Researcher: The target is the RNA-binding protein KhpB from Amygdalobacter.

Target sequence: MRSIEVKAKTIDEAVSQGLAQLGLTKDAVVIKVLQEPEAGSFLGFGRKSAIVQLTELDEATIEQTKADETPVNAKSAAEKFINDILNNMHVVNVLKCEEDEESLHFNISGDDCGILIGRRGETLRALQYLTSLVVHQAGSDKRVILDVGDYFEKRKDALIKLAKQTAKRSLENGNAYELSPMRSLDRRVIHECLTGIKGILTYSEGDEPNRYVVIDLSEDYVPNMPIPEELKDVDENEEV

Starting binder: PPRFDFENATPEEREERRRNVLEALEAFAEFLREFRGDRRAILALFEAFARFLRNGGTPEEFERDMERELRR

Structure prediction before any mutation:
């Protein structure tokens, strides 16, 4: 069967070009990412193109795949579930899955995949939860970890930045500050990143869905104390 | 079974389709977080979601299909 490699600026472009070149739809090929794209310096040094391989499925392979539509394991069940959703929205994507002893790790990448995230990641969390139910129904106890690009890593970094900015402001002004309501996992990020910072105490107040973190002064706070090392480079007035 | 006709869909129809799928997905997850049915009931609801994906319906049509499955 035909197999081609396509080089483009992004994974989405490479897949689209490959499908067009073969005259096939996504369900008639196997897609493998050979090289992830990288932005280089502003002059282009160190830049990498996306390289994908598309391999045409033959009629017998397509027929056997349809006969096996009932997934035989939890990984396949989850992949089918996710792909059915993405295909019905016509989102050009690459779905990667890695499995370890405790978890199935899914990553969805592609230029239009941002629509899967939703407000504060609510859509992505819904997809992860539904996928976890699919995995459980297929007989696996493994945890499902699902992300679009690096969304959850970026969200964690933003929460840490907000927490440290607020803690620095608290030490400088001698005041406690309340953050906006957020989910328990996000509150945990803030509590953990501020643990052990001299002069700072954190706790949660309120009831869900309005529960929030308070960043307050601890017993070892002293007016005009030196700014702790953890907060030294933080610009507490920068918008986040 | 009929499928959403991507080649003949207008940009507005494609955007509405994406919105409907995302709304149904979020509503389905919300419902299942509180749902206490057995494995058979949950599987039937996932089959209703699969039909919704194939048929290109609205979130409200998906909800009615779920209700029918729960009465069986």
């Amino acid at each position: 069967m035909r197999s081609i490699e396509v080089k483009a600026k992004t994974i989405d472009e490479a897949v689209s070009q490959g499908l067009a070149q073969l005259g096939l739809t996504k369900d008639a090929v196997v897609i493998k990412v050979l090289q992830e794209p990288e932005a280089g310096s502003f002059l282009g040094f160190g830049r990498k193109s996306a390289i994908v391989q598309l391999t045409e499925l033959d009629e017998a392979t397509i027929e056997q795949t349809k006969a096996d539509e009932t997934p035989v394991n939890a990984k396949s069940a989850a992949e089918k579930f996710i792909n059915d959703i993405l295909n019905n929205m016509h989102v050009v994507n690459v779905l990667k899955c890695e499995e370890d002893e405790e978890s199935l790790h899914f990553n969805i990448s592609g230029d239009d995949c941002g629509i899967l995230i939703g407000r504060r990641g609510e859509t992505l969390r819904a997809l992860q939860y539904l996928t976890s139910l699919v995995v459980h129904q297929a007989g696996s106890d493994k945890r499902v970890i699902l992300d679009v690009g690096d969304y959850f890593e970026k969200r964690k970094d933003a929460l840490i930045k907000l927490a440290k900015q607020t803690a620095k402001r608290s030490l400088e002004n001698g005041n406690a500050y309340e953050l906006s309501p957020m989910r328990s996992l996000d509150r945990r990020v803030i509590h953990e990143c501020l643990t052990g910072i001299k002069g700072i105490l954190t706790y949660s107040e309120g009831d869900e869905p309005n529960r929030y973190v308070v960043i307050d002064l601890s017993e070892d706070y002293v007016p005009n104390m030196p700014i702790p090392e953890e907060l030294k480079d933080v610009d507490e007035n920068e918008e986040v | 079974p009929p499928r959403f006709d991507f080649e003949n869909a207008t940009p507005e129809e494609r955007e509405e389709r994406r919105r409907n799928v995302l709304e149904a997905l979020e509503a389905f997850a919300e419902f299942l977080r509180e749902f206490r049915g057995d494995r058979r009931a949950i599987l039937a609801l996932f089959e209703a979601f699969a039909r919704f994906l194939r048929n290109g319906g609205t979130p409200e049509e998906f909800e009615r299909d779920m209700e029918r499955e729960l009465r069986r």

Modeller: All structures and effects here are computed predictions; no binding has been measured.

Researcher: Binder F6, in a loop, touches target H90. Characterise the predicted outcome of F6W.

Modeller: Predicted binding improves, making this the current lead. W6 keeps target H90 and adds M89, probably because its larger ring spans both.

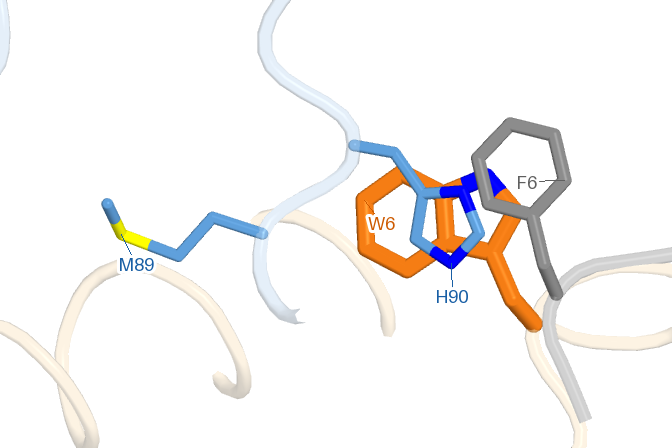
F6W beside target M89 and H90, with the old side chain gray, the new one orange and the target's residues blue. Here and below, any dashes link polar atoms that lie close in one sampled model; some don't hold up in repeat predictions, and the text doesn't count them.

Researcher: F28, in the binder's first helix, rests on target L130. How does binding shift, if at all, with F28L?

Modeller: It hardly shifts in the prediction, so the lead stays. Leucine still reaches target L130, suggesting that this contact needs no aromatic ring.

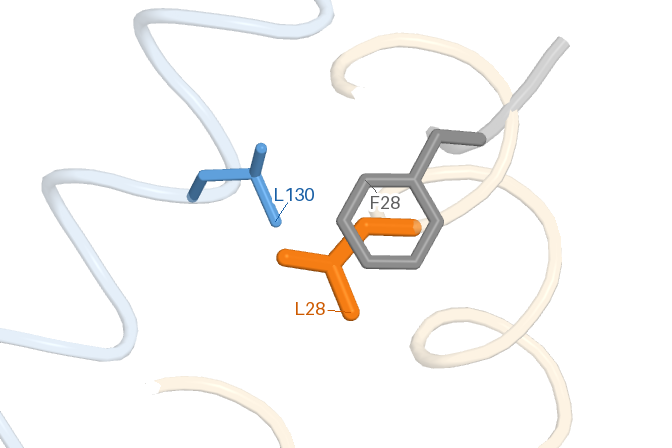
F28L beside target L130.

Researcher: F46, in the binder's second helix, meets target F81, L133, V134 and Q137. Is F46L likely to make the binder stickier?

Modeller: No, it is predicted to be far less sticky. L46 retains only target V134, and binder L43 loses target Q137. Leucine seems too small to bridge this largely hydrophobic patch.

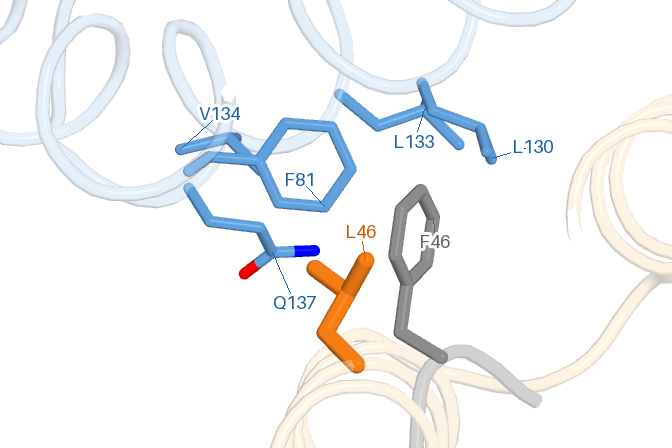
F46L with target F81, L130, L133, V134 and Q137.

Researcher: Binder R18 forms a salt bridge with target D112 and hydrogen bonds to the backbone of M89 and H90. Binder R17 grazes target N88, while R39 and L43 contact target Q137. Which binds more tightly, the current lead or a design with R17K, R18W, R39H and L43I?

Modeller: The lead, by a wide predicted margin. The variant has no reliable placement on the target. Losing the arginines' polar bonds may contribute, but no change is isolated.

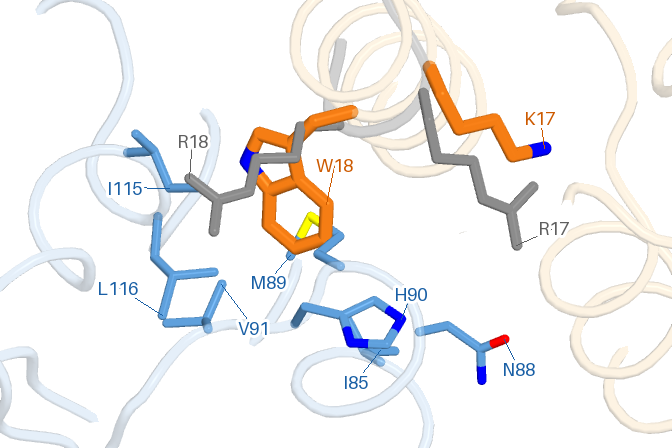
R18W and R17K with target N88, M89, H90 and I115.

Researcher: Binder E26 hydrogen bonds to target T123, and binder F49 lies against target F81 and I85. Is combining R18G, E26R, F28Y and F49Y a downgrade?

Modeller: Yes, a large predicted downgrade, with no dependable bound arrangement. Glycine cannot make the salt bridge to target D112, and the tyrosines bring hydroxyls to hydrophobic contacts. Either could hurt.

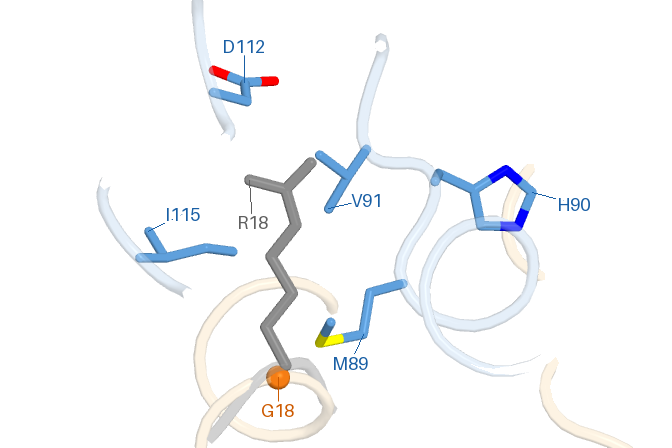
R18G with target M89, H90, D112 and I115.

Researcher: Binder E15 has no steady contact, V21 touches target M89, E26 sits near the like-charged target E122, and F28 meets target L130. Characterise E15A, V21I, E26I and F28L together.

Modeller: Predicted binding improves, and all four join W6 in the current lead. I21 touches target N88 as well as M89, I26 rests on target T123, and L28 keeps target L130. Extra packing or reduced repulsion might help, though no single change can take the credit.

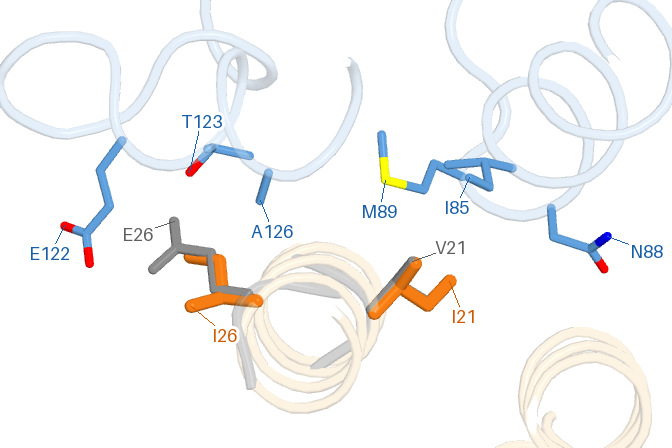
E26I and V21I with target N88, M89, E122 and T123.

Researcher: Binder A48 makes no lasting contact with the target. Does binding shift with A48I?

Modeller: No appreciable shift is predicted, and alanine stays. Isoleucine also finds no steady partner, which probably explains why its bulk adds nothing.

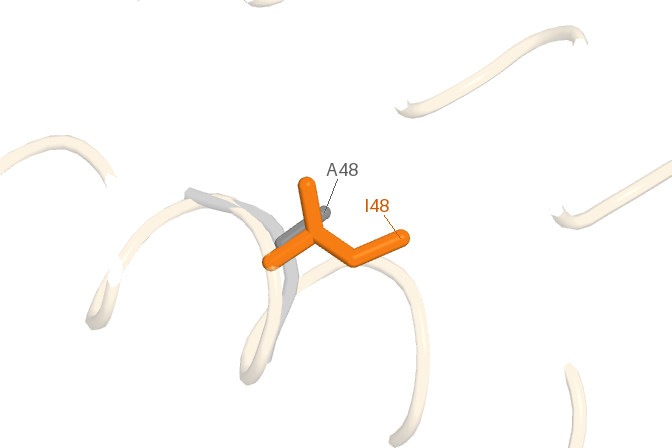
A48I, with no target residue close enough to show.

Researcher: Binder L22 touches target M89, I115 and T123; L25 touches target I85, A126, L127 and L130; and F49 and L53 share target I85. Would L22R, L25F, F49N and L53W make it stickier?

Modeller: No, it is expected to be much less sticky, and its position on the target is uncertain. Two hydrophobic side chains become polar and two grow, plausibly spoiling the fit.

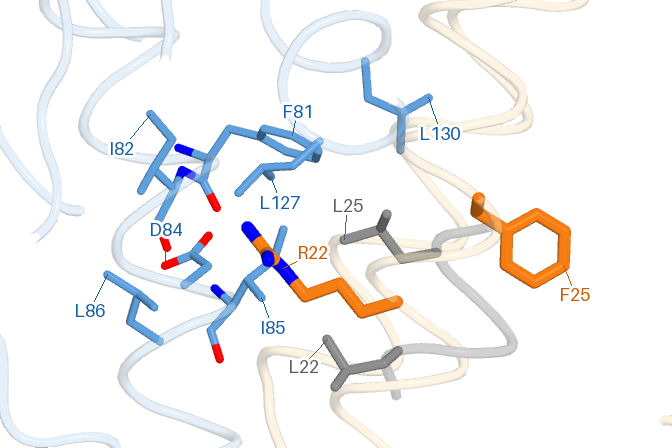
L25F and L22R with target F81, I85, L127 and L130.

Researcher: Binder I26 rests on target T123. Compare I26R with the current lead: which binds more tightly?

Modeller: Neither; the predictions look equivalent, so I26 stays. Arginine touches target E122 and T123 and hydrogen bonds to the latter. The position appears tolerant, and added contacts need not bring a gain.

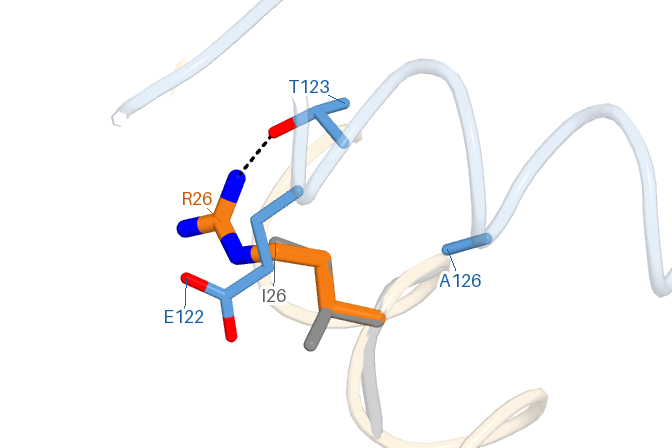
I26R with target E122, T123 and A126.

Researcher: Binder L25 sits among hydrophobic target residues and I26 on target T123, while E30 and F35 lack steady contacts. Are L25I, I26E, E30R and F35H together a downgrade?

Modeller: No, essentially a lateral move in the prediction, and the lead stands. I25 loses target L130 but keeps its other partners, while E26 again sits near target E122. That repulsion may therefore matter little, unless the other changes offset it.

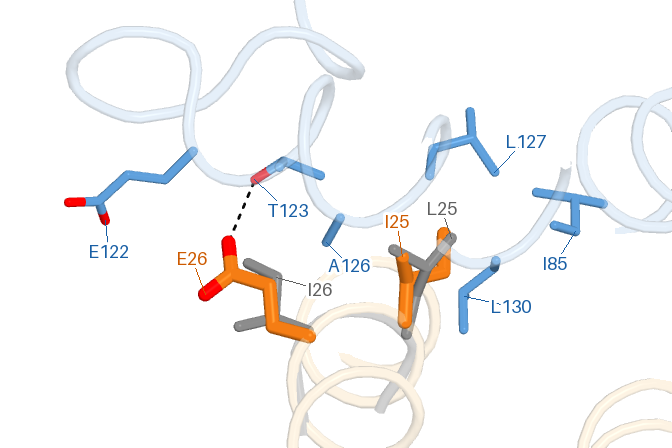
L25I and I26E with target I85, E122, T123 and L130.

Researcher: Binder W6 covers target M89 and H90, R17 brushes target N88, and L53 meets target D84, I85 and N88. Characterise a design with W6F, R17M, I26R and L53Y.

Modeller: Predicted binding is severely impaired, and no convincing complex emerges. I26R alone is neutral, so suspicion falls on the smaller ring at 6, the lost arginine at 17 or the bulkier residue at 53.

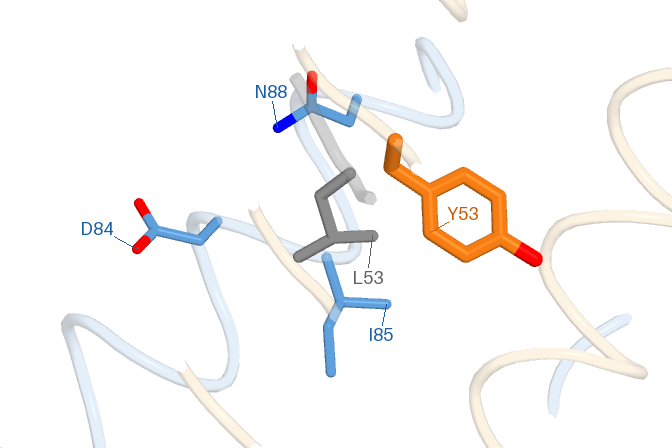
L53Y with target D84, I85 and N88.

Researcher: Binder L32 touches target L133 and makes a backbone hydrogen bond to Y129, while binder R39 hydrogen bonds to target Q137. How does binding shift with I26P, L28D, L32A and R39A?

Modeller: Sharply downward in the prediction, leaving no trustworthy pose. Proline may disrupt the first helix, aspartate brings charge toward target L130, and the alanines remove contact surface. Their effects cannot be separated.

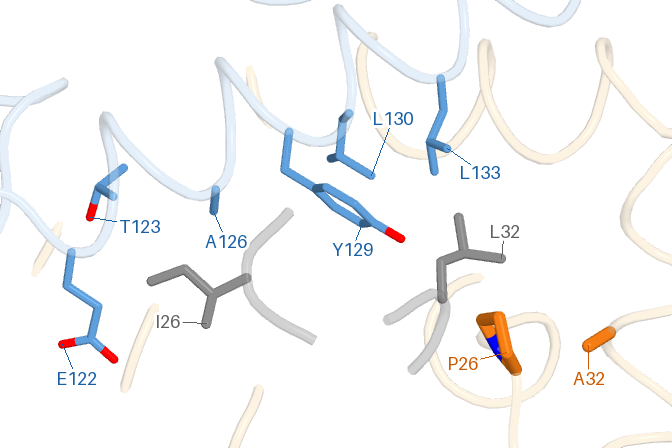
I26P and L32A with target T123, Y129, L130 and L133.

Researcher: Binder L53 lies against target D84, I85 and N88. Is L53F alone likely to be stickier?

Modeller: No, it is modelled as far less sticky. Phenylalanine keeps those partners, but binder I21 loses target N88 and binder L25 loses target I85. The ring may wedge the first helix away.

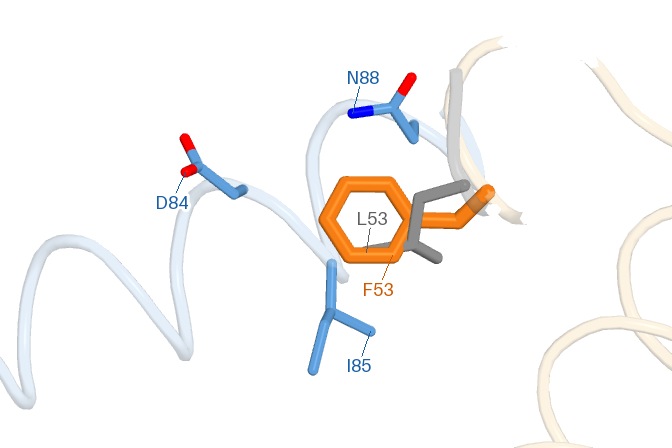
L53F with target D84, I85 and N88.

Researcher: Binder R33 leans on target Y129. Which binds more tightly, R33K or the current lead?

Modeller: The lead is predicted to. Lysine still touches target Y129, but binder L32 loses its hydrogen bond there, and binder L43 and L53 lose target Q137 and D84, respectively. Arginine's flat end may seat better against the ring, which charge alone would not reproduce.

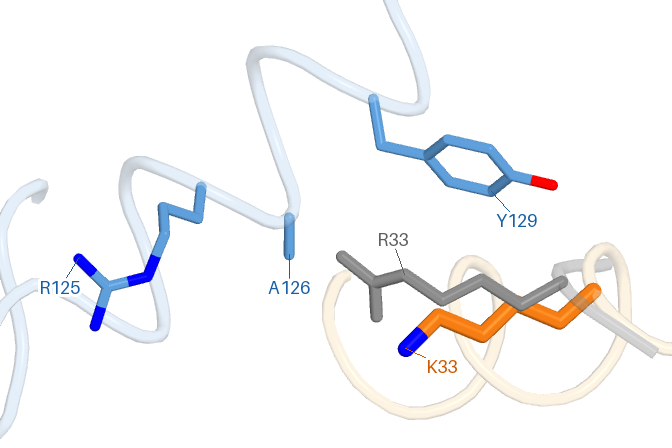
R33K with target R125, A126 and Y129.

Researcher: Binder I21 and L22 share target M89, R33 meets target Y129, and L53 meets target D84, I85 and N88. Should I21M, L22W, R33M and L53Q count as a downgrade?

Modeller: Yes, a large predicted one. Both methionines keep the old contacts, and W22 gains target I85 and L116 while losing I115. However, Q53 only skims its partners, and binder F49 loses target F81. Looser packing of the second helix is one possible cause.

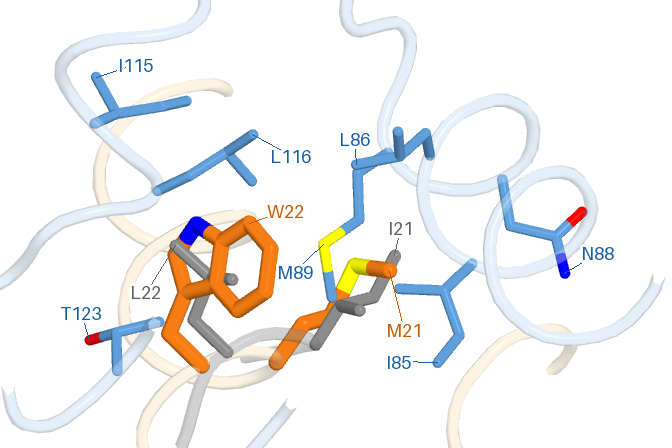
L22W and I21M with target I85, N88, M89, L116 and T123.

Researcher: Binder L43 touches target Q137. Characterise the outcome of L43E.

Modeller: Predicted binding improves, and this becomes the current lead. E43 only grazes target Q137, while binder R39 trades one hydrogen bond to that residue for one through its own backbone. A polar side chain may suit this edge, but the contacts do not clearly explain the gain.

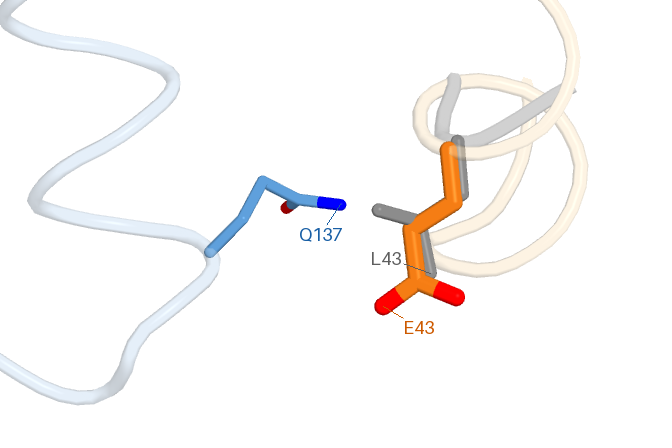
L43E beside target Q137.

Researcher: Which design is best overall?

Modeller: The one carrying F6W, E15A, V21I, E26I, F28L and L43E. It is predicted to bind far better than the start, with a confidently modelled interface.

Final binder: PPRFDWENATPEERAERRRNILEALIALAEFLREFRGDRRAIEALFEAFARFLRNGGTPEEFERDMERELRR

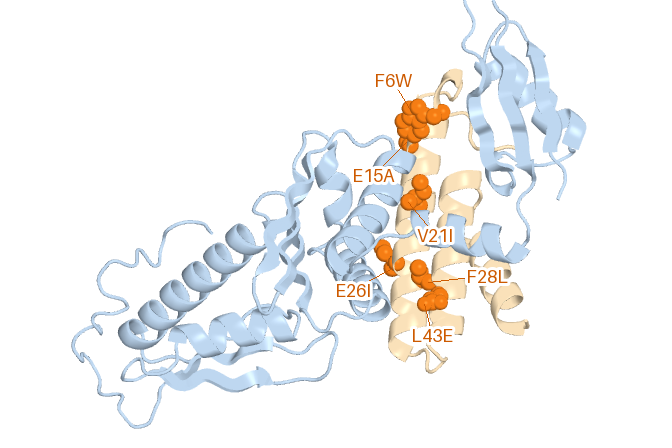
The whole final complex, with the target pale blue, the binder pale orange and side chains that differ from the start as orange spheres.

Researcher: What does this target want from a binder?

Modeller: The predictions favor a closely fitted hydrophobic face. Binder I21, L22, L25 and F49 cover a target surface that includes F81, I85, M89 and L130. Size matters in both directions: binder position 46 favors phenylalanine over leucine, whereas 53 favors leucine over phenylalanine. Tryptophan at 6 extends the coverage across target M89 and H90.

Around that face, the favored designs keep binder R18 at target D112 and the M89 and H90 backbone, R33 on target Y129, and R39 at target Q137, although only R33 is changed in isolation. Glutamate is preferred to leucine at binder position 43, while 26, 28 and 48 allow some variety.

The predictions argue against shrinking 46, enlarging 53 or placing lysine at 33. Less directly, the combined changes caution against removing R18 or R39, putting polar groups into the hydrophobic face, or introducing proline into the first helix.